# What a YjzC family protein asks of a nanobody

## The target site and the starting nanobody

Which residue gives this site its character? It is an arginine on an exposed loop, just past two neighbouring prolines. It offers a positive charge and a long side chain, while the prolines beside it offer a firm, greasy surface. The target is a YjzC family protein from Planctomycetia, and the sequence shown may be only one domain of it.

Target sequence: MSTSTQVRIHTGQPCPASGIYRFDGYLDGTIYPSPLPGEREVALSRPNIAPPIRSANKGCFWLLVRPS

Starting nanobody sequence: QVQLVESGGGLVQAGDSLRLSCAASGRTSRTFLDGWFRQALGKEREFVAVIMRNNGSKYYTDSVKGRFTISRDNAKNTVYLQMNSLKPEDTAVYYCARLVARDDSQSFGGANRTYWGQGTQVTVSS

This is the structural model for those sequences.
């Protein structure tokens, strides 16, 4: 997996690059509760706002894993 | 459907304060967060502050921490941005936004919806 371009955003931030983002921990520093399987990745289009994890009602970090 | 209307912008001097308001109308259910964003001439729109709907947690961009405060009045369905100690660098069009979850929580084609206001100009002279 390449690390040459590491786009990491958080809930509430406008998406700077379109693509598939992966859950990268909660803003509070935890990884619990585990997101549901369908919540571990999200497709974001620039400049739409990054969402929280709905099942946990918590904001989180999102890591770009597949640019589009 | 959500409509957002910003107000409170204007021309002020460095060091002054302004309070922006974002009056929302329409659907409030399934709201994840409300926020303030800004776009200076020739630049991309940037995150300024957000407030989470469910627990009131607030997040700020570094350049405004300690100077700006986001707050919410649920009775008026209004979100505020108190801007203190304004600097010329804060000059921008300020937008409010609301992020709303999809009806059925499935992501295909019907991703979460971002609603934007039309913006209000804030100009800070030196």
């Amino acid at each position: 997996m390449s690390t040459s371009t590491q786009v990491r955003i958080h809930t509430g931030q406008p998406c700077p690059a379109s693509g598939i983002y992966r859950f990268d921990g909660y803003l509070d520093g935890t990884i619990y509760p585990s997101p549901l399987p369908g919540e571990r990745e999200v497709a974001l289009s620039r400049p739409n706002i990054a969402p929280p994890i709905r099942s946990a009602n918590k904001g989180c970090f999102w890591l770009l894993v597949r640019p589009s | 459907q959500v409509q957002l209307v910003e107000s409170g912008g204007g021309l002020v001097q460095a060091g002054d304060s302004l309070r922006l308001s974002c009056a929302a109308s329409g659907r409030t259910s399934r709201t994840f967060l409300d926020g303030w964003f800004r776009q200076a001439l020739g630049k991309e729109r940037e995150f300024v502050a957000v407030i989470m709907r469910n627990n009131g947690s607030k997040y700020y961009t570094d350049s405004v921490k300690g100077r700006f405060t986001i707050s919410r009045d649920n009775a008026k369905n209004t979100v505020y941005l108190q801007m203190n100690s304004l600097k010329p660098e804060d000059t921008a069009v300020y937008y409010c936004a609301r992020l709303v979850a999809r009806d059925d929580s499935q992501s295909f084609g019907g991703a979460n919806r971002t609603y934007w206001g039309q913006g209000t100009q804030v100009t800070v002279s030196s």

How are the residues counted? Numbers run sequentially along each chain as shown, so the nanobody numbers do not follow an antibody scheme. The arginine is the target's Arg54, and the prolines are Pro51 and Pro52.

How does the starting nanobody meet them? Its Phe32, in CDR1, lies against all three. In CDR2, Met52 rests on the target's Pro52, Asn54 on Asn57, Val50 on Gly12 and Tyr59 on Leu27. In CDR3, Leu99 covers the target's Ile49 and Pro51. The framework helps too: Glu44 forms a salt bridge with the target's Arg46, and Phe37 and Trp116 both reach Ile49.

Is any of this measured? No: every structure and every outcome here is computed, and none has been tested at the bench. All mutations below are in the nanobody, and each mutant is compared with the best design so far.

## Tyr59→Gly

What happens when Tyr59, near the end of CDR2, becomes glycine? The mutant is inferior by the score, a plain predicted loss, and the starting design stays in place. The tyrosine rests on the target's Leu27. Glycine has no side chain to put there, which probably explains the loss. The model gives no reliable placement for the mutant, so its new contacts cannot be read.

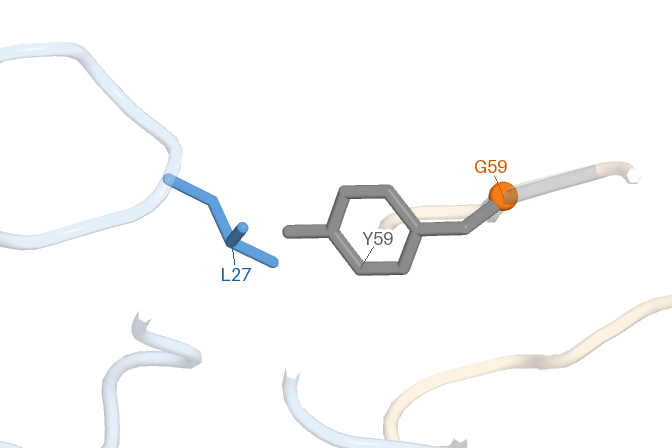
Tyr59→Gly laid onto the earlier design's pose, with the old side chain in gray, the new residue in orange and the target's Leu27 in blue. Each close-up shows one of several predicted models, with close polar atoms joined by dashes; the text goes by what most predictions agree on, which may be fewer bonds.

## Met52→Leu

Can leucine stand in for Met52 in the middle of CDR2? The mutation is predicted to be strongly advantageous, and Leu52 is carried forward. Methionine touches the target's Pro52; leucine keeps that contact and adds Lys58. Nearby, the nanobody's Tyr59 side chain now hydrogen-bonds to the backbone of the target's Gly59, Leu33 reaches Ile49, and Asn55 replaces Asn54 in packing against Asn57. A likely reason is that leucine, also hydrophobic but more compact, suits the proline surface better.

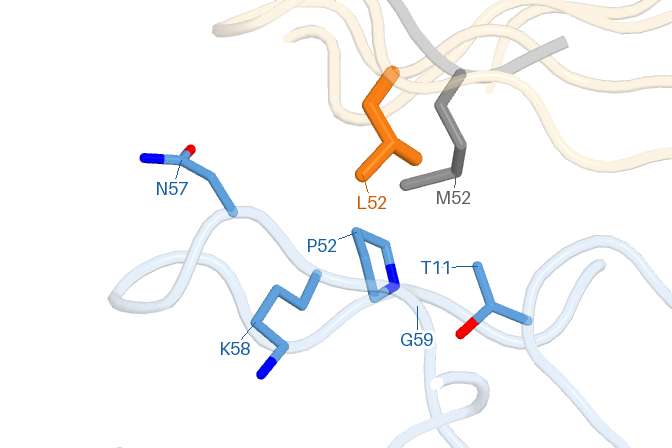
Met52→Leu, with the target's Thr11, Pro52, Asn57, Lys58 and Gly59.

## Ser105→Tyr with Gln106→Tyr

What do two adjacent tyrosines do in CDR3, at positions 105 and 106? Together they are predicted to be severely damaging, and the best design so far is unchanged. Ser105 has no lasting contact with the target beforehand, whereas Gln106 lies against Glu39. With both tyrosines in place the model finds no dependable pose. Two bulky aromatic rings side by side may be hard to accommodate, but this mutant cannot show which one is at fault.

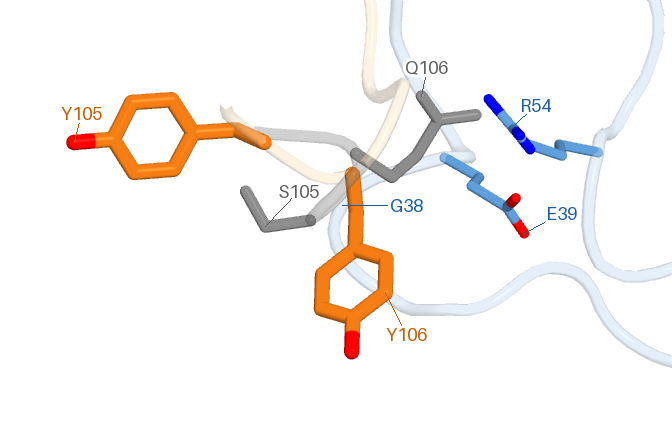
Ser105→Tyr and Gln106→Tyr, with the target's Gly38, Glu39 and Arg54.

## Ala97→Val with Leu99→Val

How does CDR3 respond when Ala97 and Leu99 both become valine? This pair is far inferior by the score and is not kept. Leu99 covers the target's Ile49 and Pro51, while Ala97 only grazes Ile49. The mutant's pose is too uncertain to show what replaces those contacts. Valine is hydrophobic like leucine but shorter, so weaker coverage by residue 99 is one possible cause; the added bulk at 97 is another.

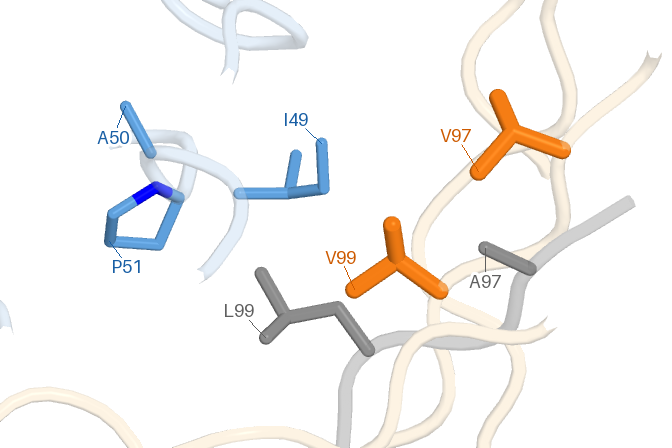
Leu99→Val and Ala97→Val, with the target's Ile49, Ala50 and Pro51.

## Ser57→Pro with Gln106→Tyr

What if Gln106 becomes tyrosine while Ser105 stays, and Ser57 in CDR2 becomes proline? The result is a clear predicted gain, and both mutations are carried forward.

Residue 57 changes little at the interface, skimming the target's Asn57 before and after. Tyr106 does much more than the glutamine, which touches only Glu39: it spreads over the target's Leu36, Glu39, Arg54 and Ser55, and its backbone hydrogen-bonds to that of Glu39. In CDR2, the nanobody's Arg53 gains a side-chain hydrogen bond to the backbone of Arg54 and a backbone hydrogen bond to Asn57, while Asn54 and Asn55 let go of Asn57.

A broad aromatic side chain plausibly suits this mixed surface, though the gain belongs to the pair. The result also turns suspicion for the earlier double-tyrosine loss towards Tyr105, without settling it.

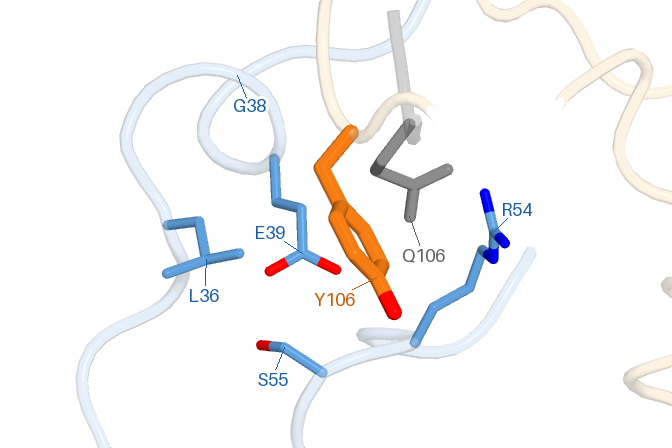
Gln106→Tyr, with the target's Leu36, Gly38, Glu39, Arg54 and Ser55.

## Gly56→Glu

Does an acidic residue fit at position 56, in CDR2? It is predicted to be tolerated: the score hardly moves, and glycine stays in the best design so far. Gly56 only brushes the target's Asn57. Glu56 forms a hydrogen bond to Asn57, but through its backbone, so the new acidic group itself adds no recorded contact. Elsewhere the nanobody's Leu99 takes over from Leu33 at Ile49, and Phe108 loses its hold on Ile20. These small exchanges fit a neutral outcome.

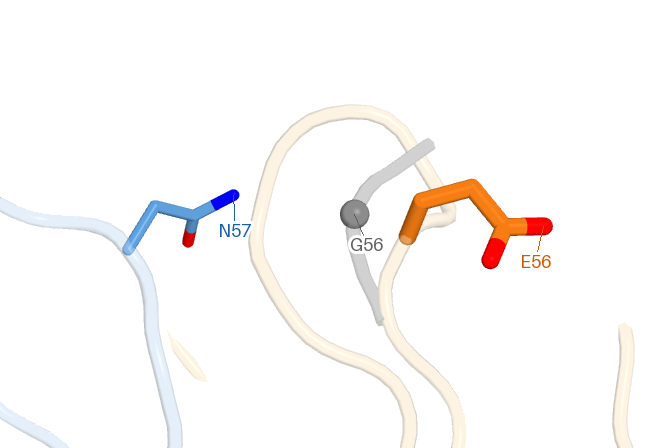
Gly56→Glu, with the target's Asn57.

## Leu99→Tyr

Would a larger, aromatic side chain serve better than Leu99 in CDR3? The mutant is inferior by the score, and leucine remains. On paper the tyrosine looks well connected. Leu99 touches the target's Pro51 at this stage; Tyr99 keeps that contact, adds Ile49, and hydrogen-bonds through its side chain to the Ile49 backbone. The contacts therefore do not explain the loss. One possibility is that the larger ring carries a cost that a contact list does not show.

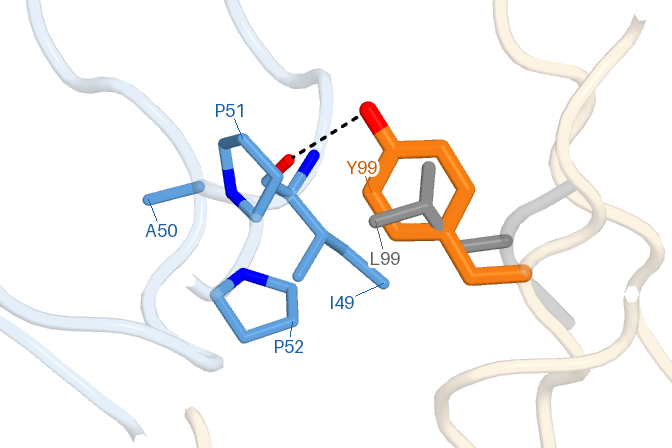
Leu99→Tyr, with the target's Ile49, Ala50, Pro51 and Pro52.

## Tyr59→Arg

Can a long, positively charged side chain replace Tyr59? The mutation is predicted to be severely damaging and is set aside. Tyr59 now packs on the target's Leu27 and Gly59 and hydrogen-bonds to the Gly59 backbone. Arg59 still reaches Leu27 but loses everything at Gly59. A charged group is probably a poor partner for a greasy leucine, whereas tyrosine combines an aromatic face with a polar end.

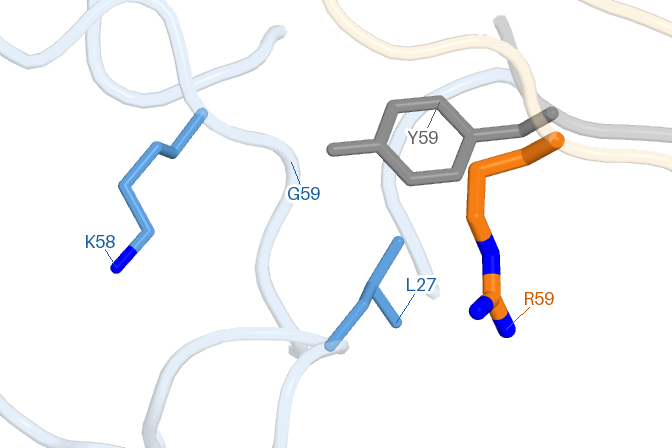
Tyr59→Arg, with the target's Leu27, Lys58 and Gly59.

## Leu52→Val with Tyr106→Asp

What follows when Leu52 is trimmed to valine and Tyr106 is swapped for aspartate? The mutant shows a plain predicted loss, so both original residues stay. Val52 keeps the target's Pro52 and Asn57 but gives up Lys58. Asp106 retains only a glancing touch on Arg54, where the tyrosine spans four target residues. The nanobody's Arg53 also loses its side-chain bond to the Arg54 backbone. Reduced coverage at both sites probably contributes, but the mutant does not separate their shares.

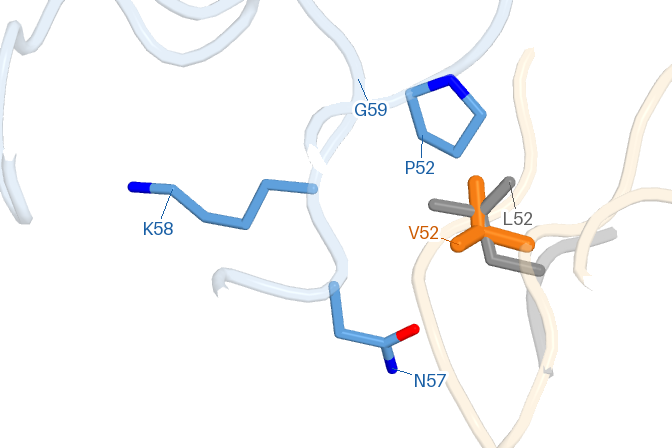
Leu52→Val, with the target's Pro52, Asn57, Lys58 and Gly59.

## Val50→Ile with Tyr59→Asn

Can CDR2 take isoleucine at position 50 together with asparagine at position 59? This pair is predicted to be tolerated, scoring about level with the best design so far, which does not change. Val50 barely meets the target's Gly12, while Ile50 packs on both Thr11 and Gly12. Asn59 keeps Leu27 but loses the packing and the hydrogen bond at Gly59. The gain at one position may offset the loss at the other. Either way, the bond to Gly59 does not look indispensable in this setting.

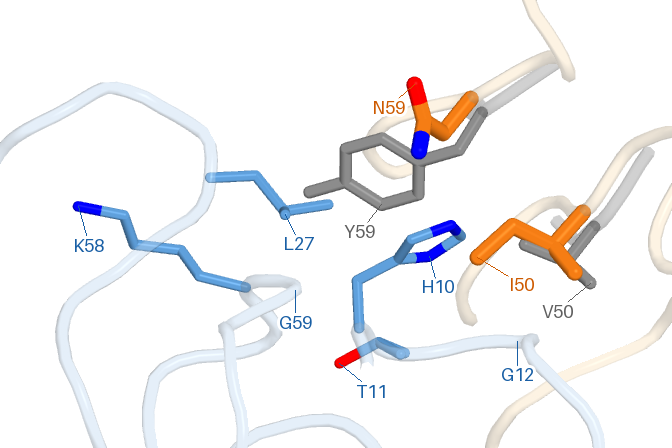
Tyr59→Asn and Val50→Ile, with the target's His10, Thr11, Gly12, Leu27, Lys58 and Gly59.

## Arg53→Gly with Tyr106→Leu

How much is lost if Arg53 in CDR2 becomes glycine and Tyr106 in CDR3 becomes leucine? Very little by the score: the mutant is roughly equal, and it does not replace the best design so far. That is surprising from the contacts. Gly53 keeps the backbone hydrogen bond to the target's Asn57 but loses the arginine's other contacts, and Leu106 has no lasting contact at all. CDR3 does rearrange: Phe108 moves onto the target's Leu36 and Glu39, and Ser107 replaces Ser105 in a backbone hydrogen bond to Arg54. This new arrangement may compensate.

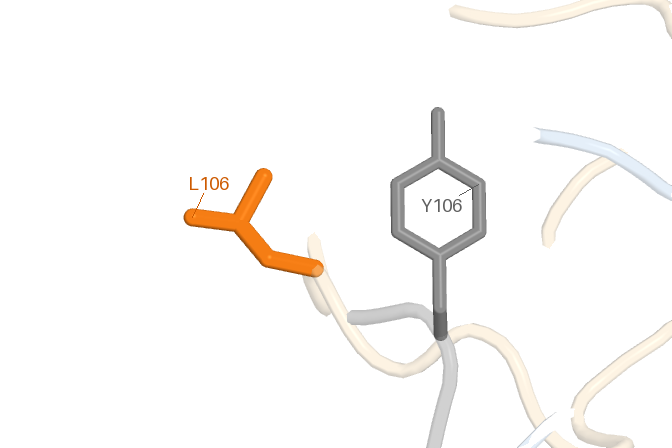
Tyr106→Leu, with the old binder laid onto the new pose; no target residue is close enough to be drawn.

## Phe108→Val

What does a smaller hydrophobic side chain do in place of Phe108, late in CDR3? The mutation is predicted to be advantageous, a clear gain, and Val108 is carried forward. Yet it removes contacts. Phe108 packs on the target's Ile20, Val42 and Ala43; Val108 only skims Gly38 and Glu41. Meanwhile Leu99 regains Ile49 as Leu33 leaves it. The contact list does not account for the improvement, and it is a reminder that more touching is not always predicted to be better.

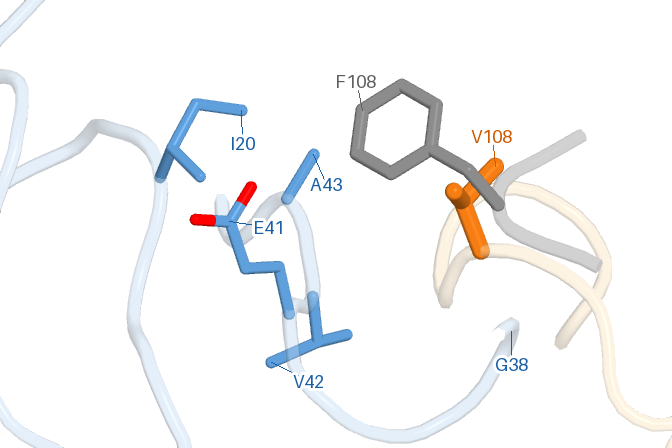
Phe108→Val, with the target's Ile20, Gly38, Glu41, Val42 and Ala43.

## Val50→Leu

Position 50 is open to another question: does leucine work there on its own? It is inferior by the score, and valine stays. Leu50 packs on the target's Thr11 and Gly12, the same two residues that Ile50 reaches in the tolerated pair, so local contacts do not separate the two. What differs here is the knock-on effect: Leu99 loses Ile49, and Tyr106 loses Ser55. Leucine's extra size may disturb these neighbours.

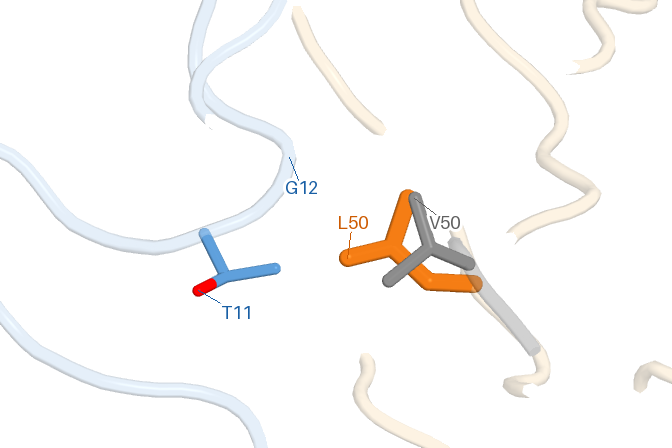
Val50→Leu, with the target's Thr11 and Gly12.

## Tyr59→Met with Tyr106→Arg

What if both tyrosines go, with methionine at 59 and arginine at 106? The pair is predicted to be severely damaging and is not kept. Met59 still packs on the target's Leu27 and adds Thr11, but it loses Gly59. Arg106 holds no lasting contact, abandoning Leu36, Glu39, Arg54 and Ser55, and the backbone hydrogen bond from Ser105 to Arg54 disappears as well. Placing a positive charge in the region of the target's Arg54 may be unfavourable, though Met59 could share the blame.

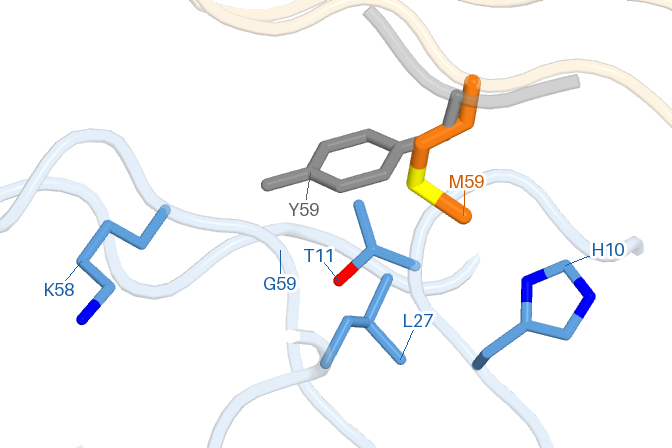
Tyr59→Met, with the target's His10, Thr11, Leu27, Lys58 and Gly59.

## Arg102→Asp

Does reversing the charge at position 102, in CDR3, matter? Hardly at all: the mutant is about equal by the score, and arginine stays. Neither Arg102 nor Asp102 has a lasting contact with the target. A side chain that stands clear of the partner would be expected to have little influence, even when its charge flips.

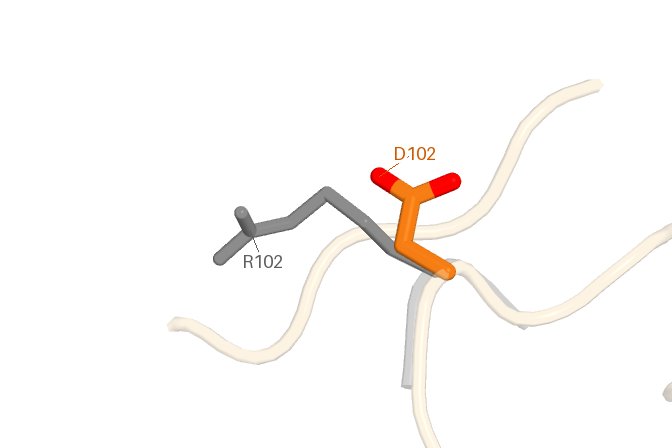
Arg102→Asp; no target residue is close enough to be drawn.

## Asn54→Ser with Ala101→Phe

Could a phenylalanine at position 101 of CDR3 exploit the proline surface, with serine replacing Asn54 in CDR2? The mutant is inferior by the score and is dropped. Residue 54 has no lasting contact before or after. Phe101 does pack on the target's Pro51 and Arg54, where the alanine merely brushes Arg54. But other contacts go: the salt bridge from Glu44 to the target's Arg46, the bond from Arg53 to the Arg54 backbone, and Leu99's packing on Ile49. The new aromatic contact may come at the expense of the older ones.

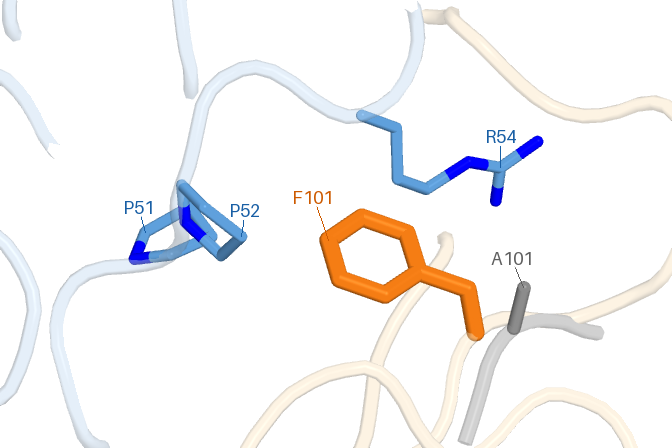
Ala101→Phe, with the target's Pro51, Pro52 and Arg54.

## Arg53→Gln with Tyr59→Asp

How does CDR2 cope with glutamine at 53 and aspartate at 59? Badly, according to the model: this is a large predicted loss, and neither mutation is retained. Arg53 bonds to the target's Arg54 backbone and to Asn57, while Tyr59 serves Leu27 and Gly59. The mutant yields no trustworthy pose, so the fate of these contacts is unknown. An acidic group beside Leu27 is a plausible problem, but the two mutations are not tested apart.

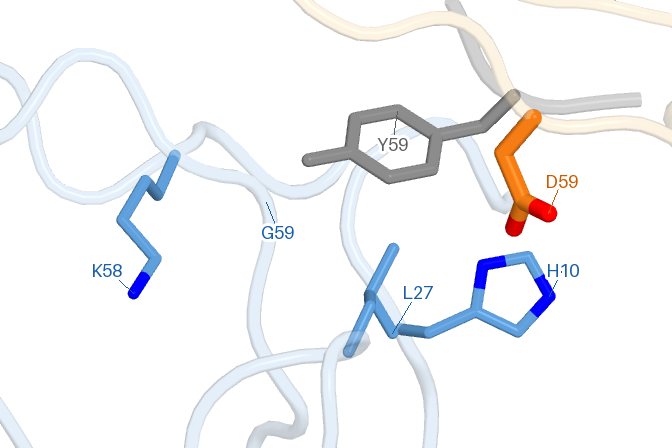
Tyr59→Asp, with the target's His10, Leu27, Lys58 and Gly59.

## Leu52→Val with Gly109→Arg

What does valine at 52 do when Gly109, at the far end of CDR3, also becomes arginine? The combination is far inferior by the score, and the best design so far holds. Val52 again keeps the target's Pro52 and Asn57 and again loses Lys58. Gly109 lightly touches Val42 and Ala43, whereas Arg109 has no steady partner. Arg53 and Leu99 also lose contacts. A bulky charge replacing glycine near hydrophobic residues may do much of the harm, but that remains a guess.

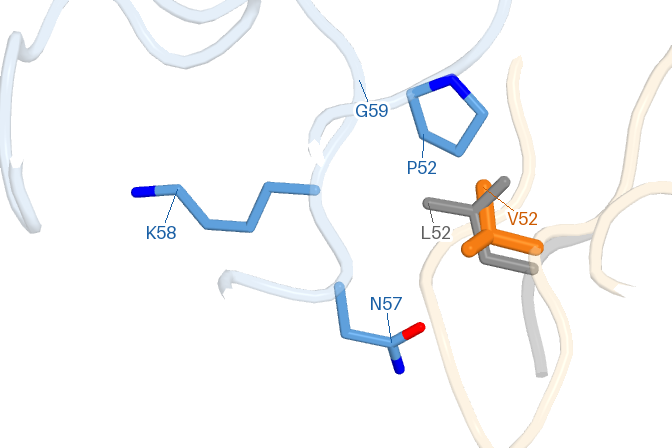
Leu52→Val, with the target's Pro52, Asn57, Lys58 and Gly59.

## Phe32→Asn

Does CDR1 need its aromatic residue at position 32? Apparently not strictly: asparagine is predicted to be tolerated, with a score about the same, and phenylalanine stays. Phe32 packs on the target's Pro52 and Arg54. Asn32 keeps both contacts and adds a hydrogen bond to Arg54. Against that, the nanobody's Arg53 now sits close to the like-charged Arg54, and Leu99 loses Ile49. The new polar contact may roughly balance these costs.

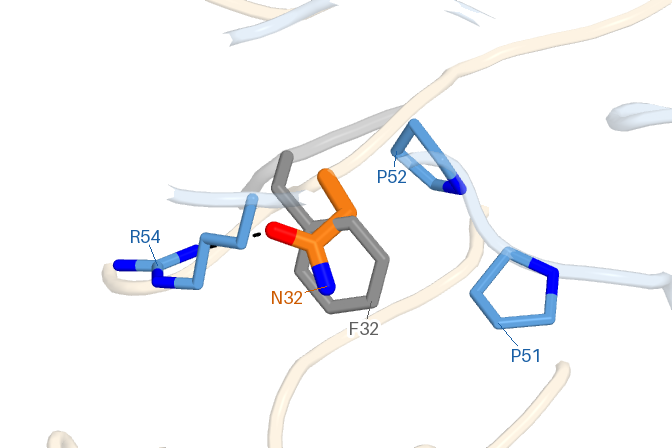
Phe32→Asn, with the target's Pro51, Pro52 and Arg54.

## The best design overall

Which nanobody comes out ahead? It is the one carrying Met52→Leu, Ser57→Pro, Gln106→Tyr and Phe108→Val, and it is far superior to the starting design by the score. Its modelled interface is confident, but whether it binds in reality is unknown.

Final nanobody sequence: QVQLVESGGGLVQAGDSLRLSCAASGRTSRTFLDGWFRQALGKEREFVAVILRNNGPKYYTDSVKGRFTISRDNAKNTVYLQMNSLKPEDTAVYYCARLVARDDSYSVGGANRTYWGQGTQVTVSS

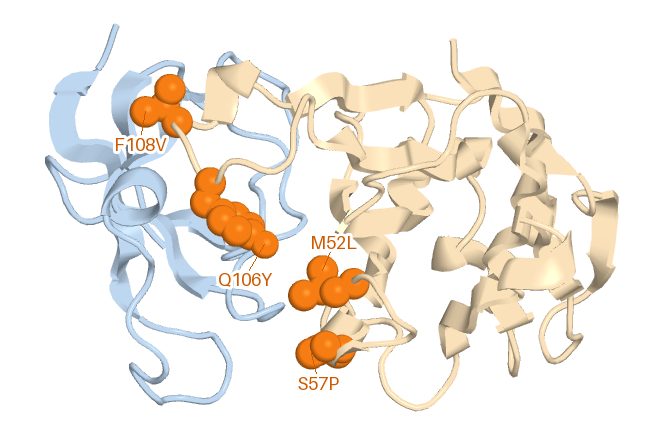
The whole final complex, with the target in pale blue, the nanobody in pale orange and the side chains that differ from the start as orange spheres.

## What this target wants from a binder

Which positions carry the interface? In CDR2, the predictions favor leucine at 52, a compact hydrophobic side chain against the target's Pro52, Asn57 and Lys58. Methionine is inferior there, and valine appears only in losing pairs. They also favor tyrosine at 59, over Leu27 and Gly59. Glycine and arginine each lose on their own; asparagine is tolerated alongside Ile50.

What does CDR3 need? Leucine at 99 is the best choice tried against Ile49 and Pro51: tyrosine is inferior, and valine fails in a pair. An aromatic residue at 106 arrives with a gain shared with Pro57. Leucine there is tolerated alongside Gly53, while aspartate and arginine occur only in losing pairs. At 108, the smaller valine is preferred to phenylalanine.

Where is there freedom? Position 32 accepts asparagine, 56 accepts glutamate and 102 accepts aspartate, all at little predicted cost. The framework contacts from Phe37, Glu44, Phe47 and Trp116 persist in the final design, but none of these residues is mutated, so their importance is untested.

What is best avoided? The predictions argue against charge at 59, most clearly arginine, and against leucine at 50. They also advise caution with tyrosine at 105, phenylalanine at 101 and arginine at 109, each seen only in a losing pair. Above all, they favor well-fitted side chains over sheer contact: Tyr99 gains contacts and loses ground, while Val108 gives contacts up and improves the design.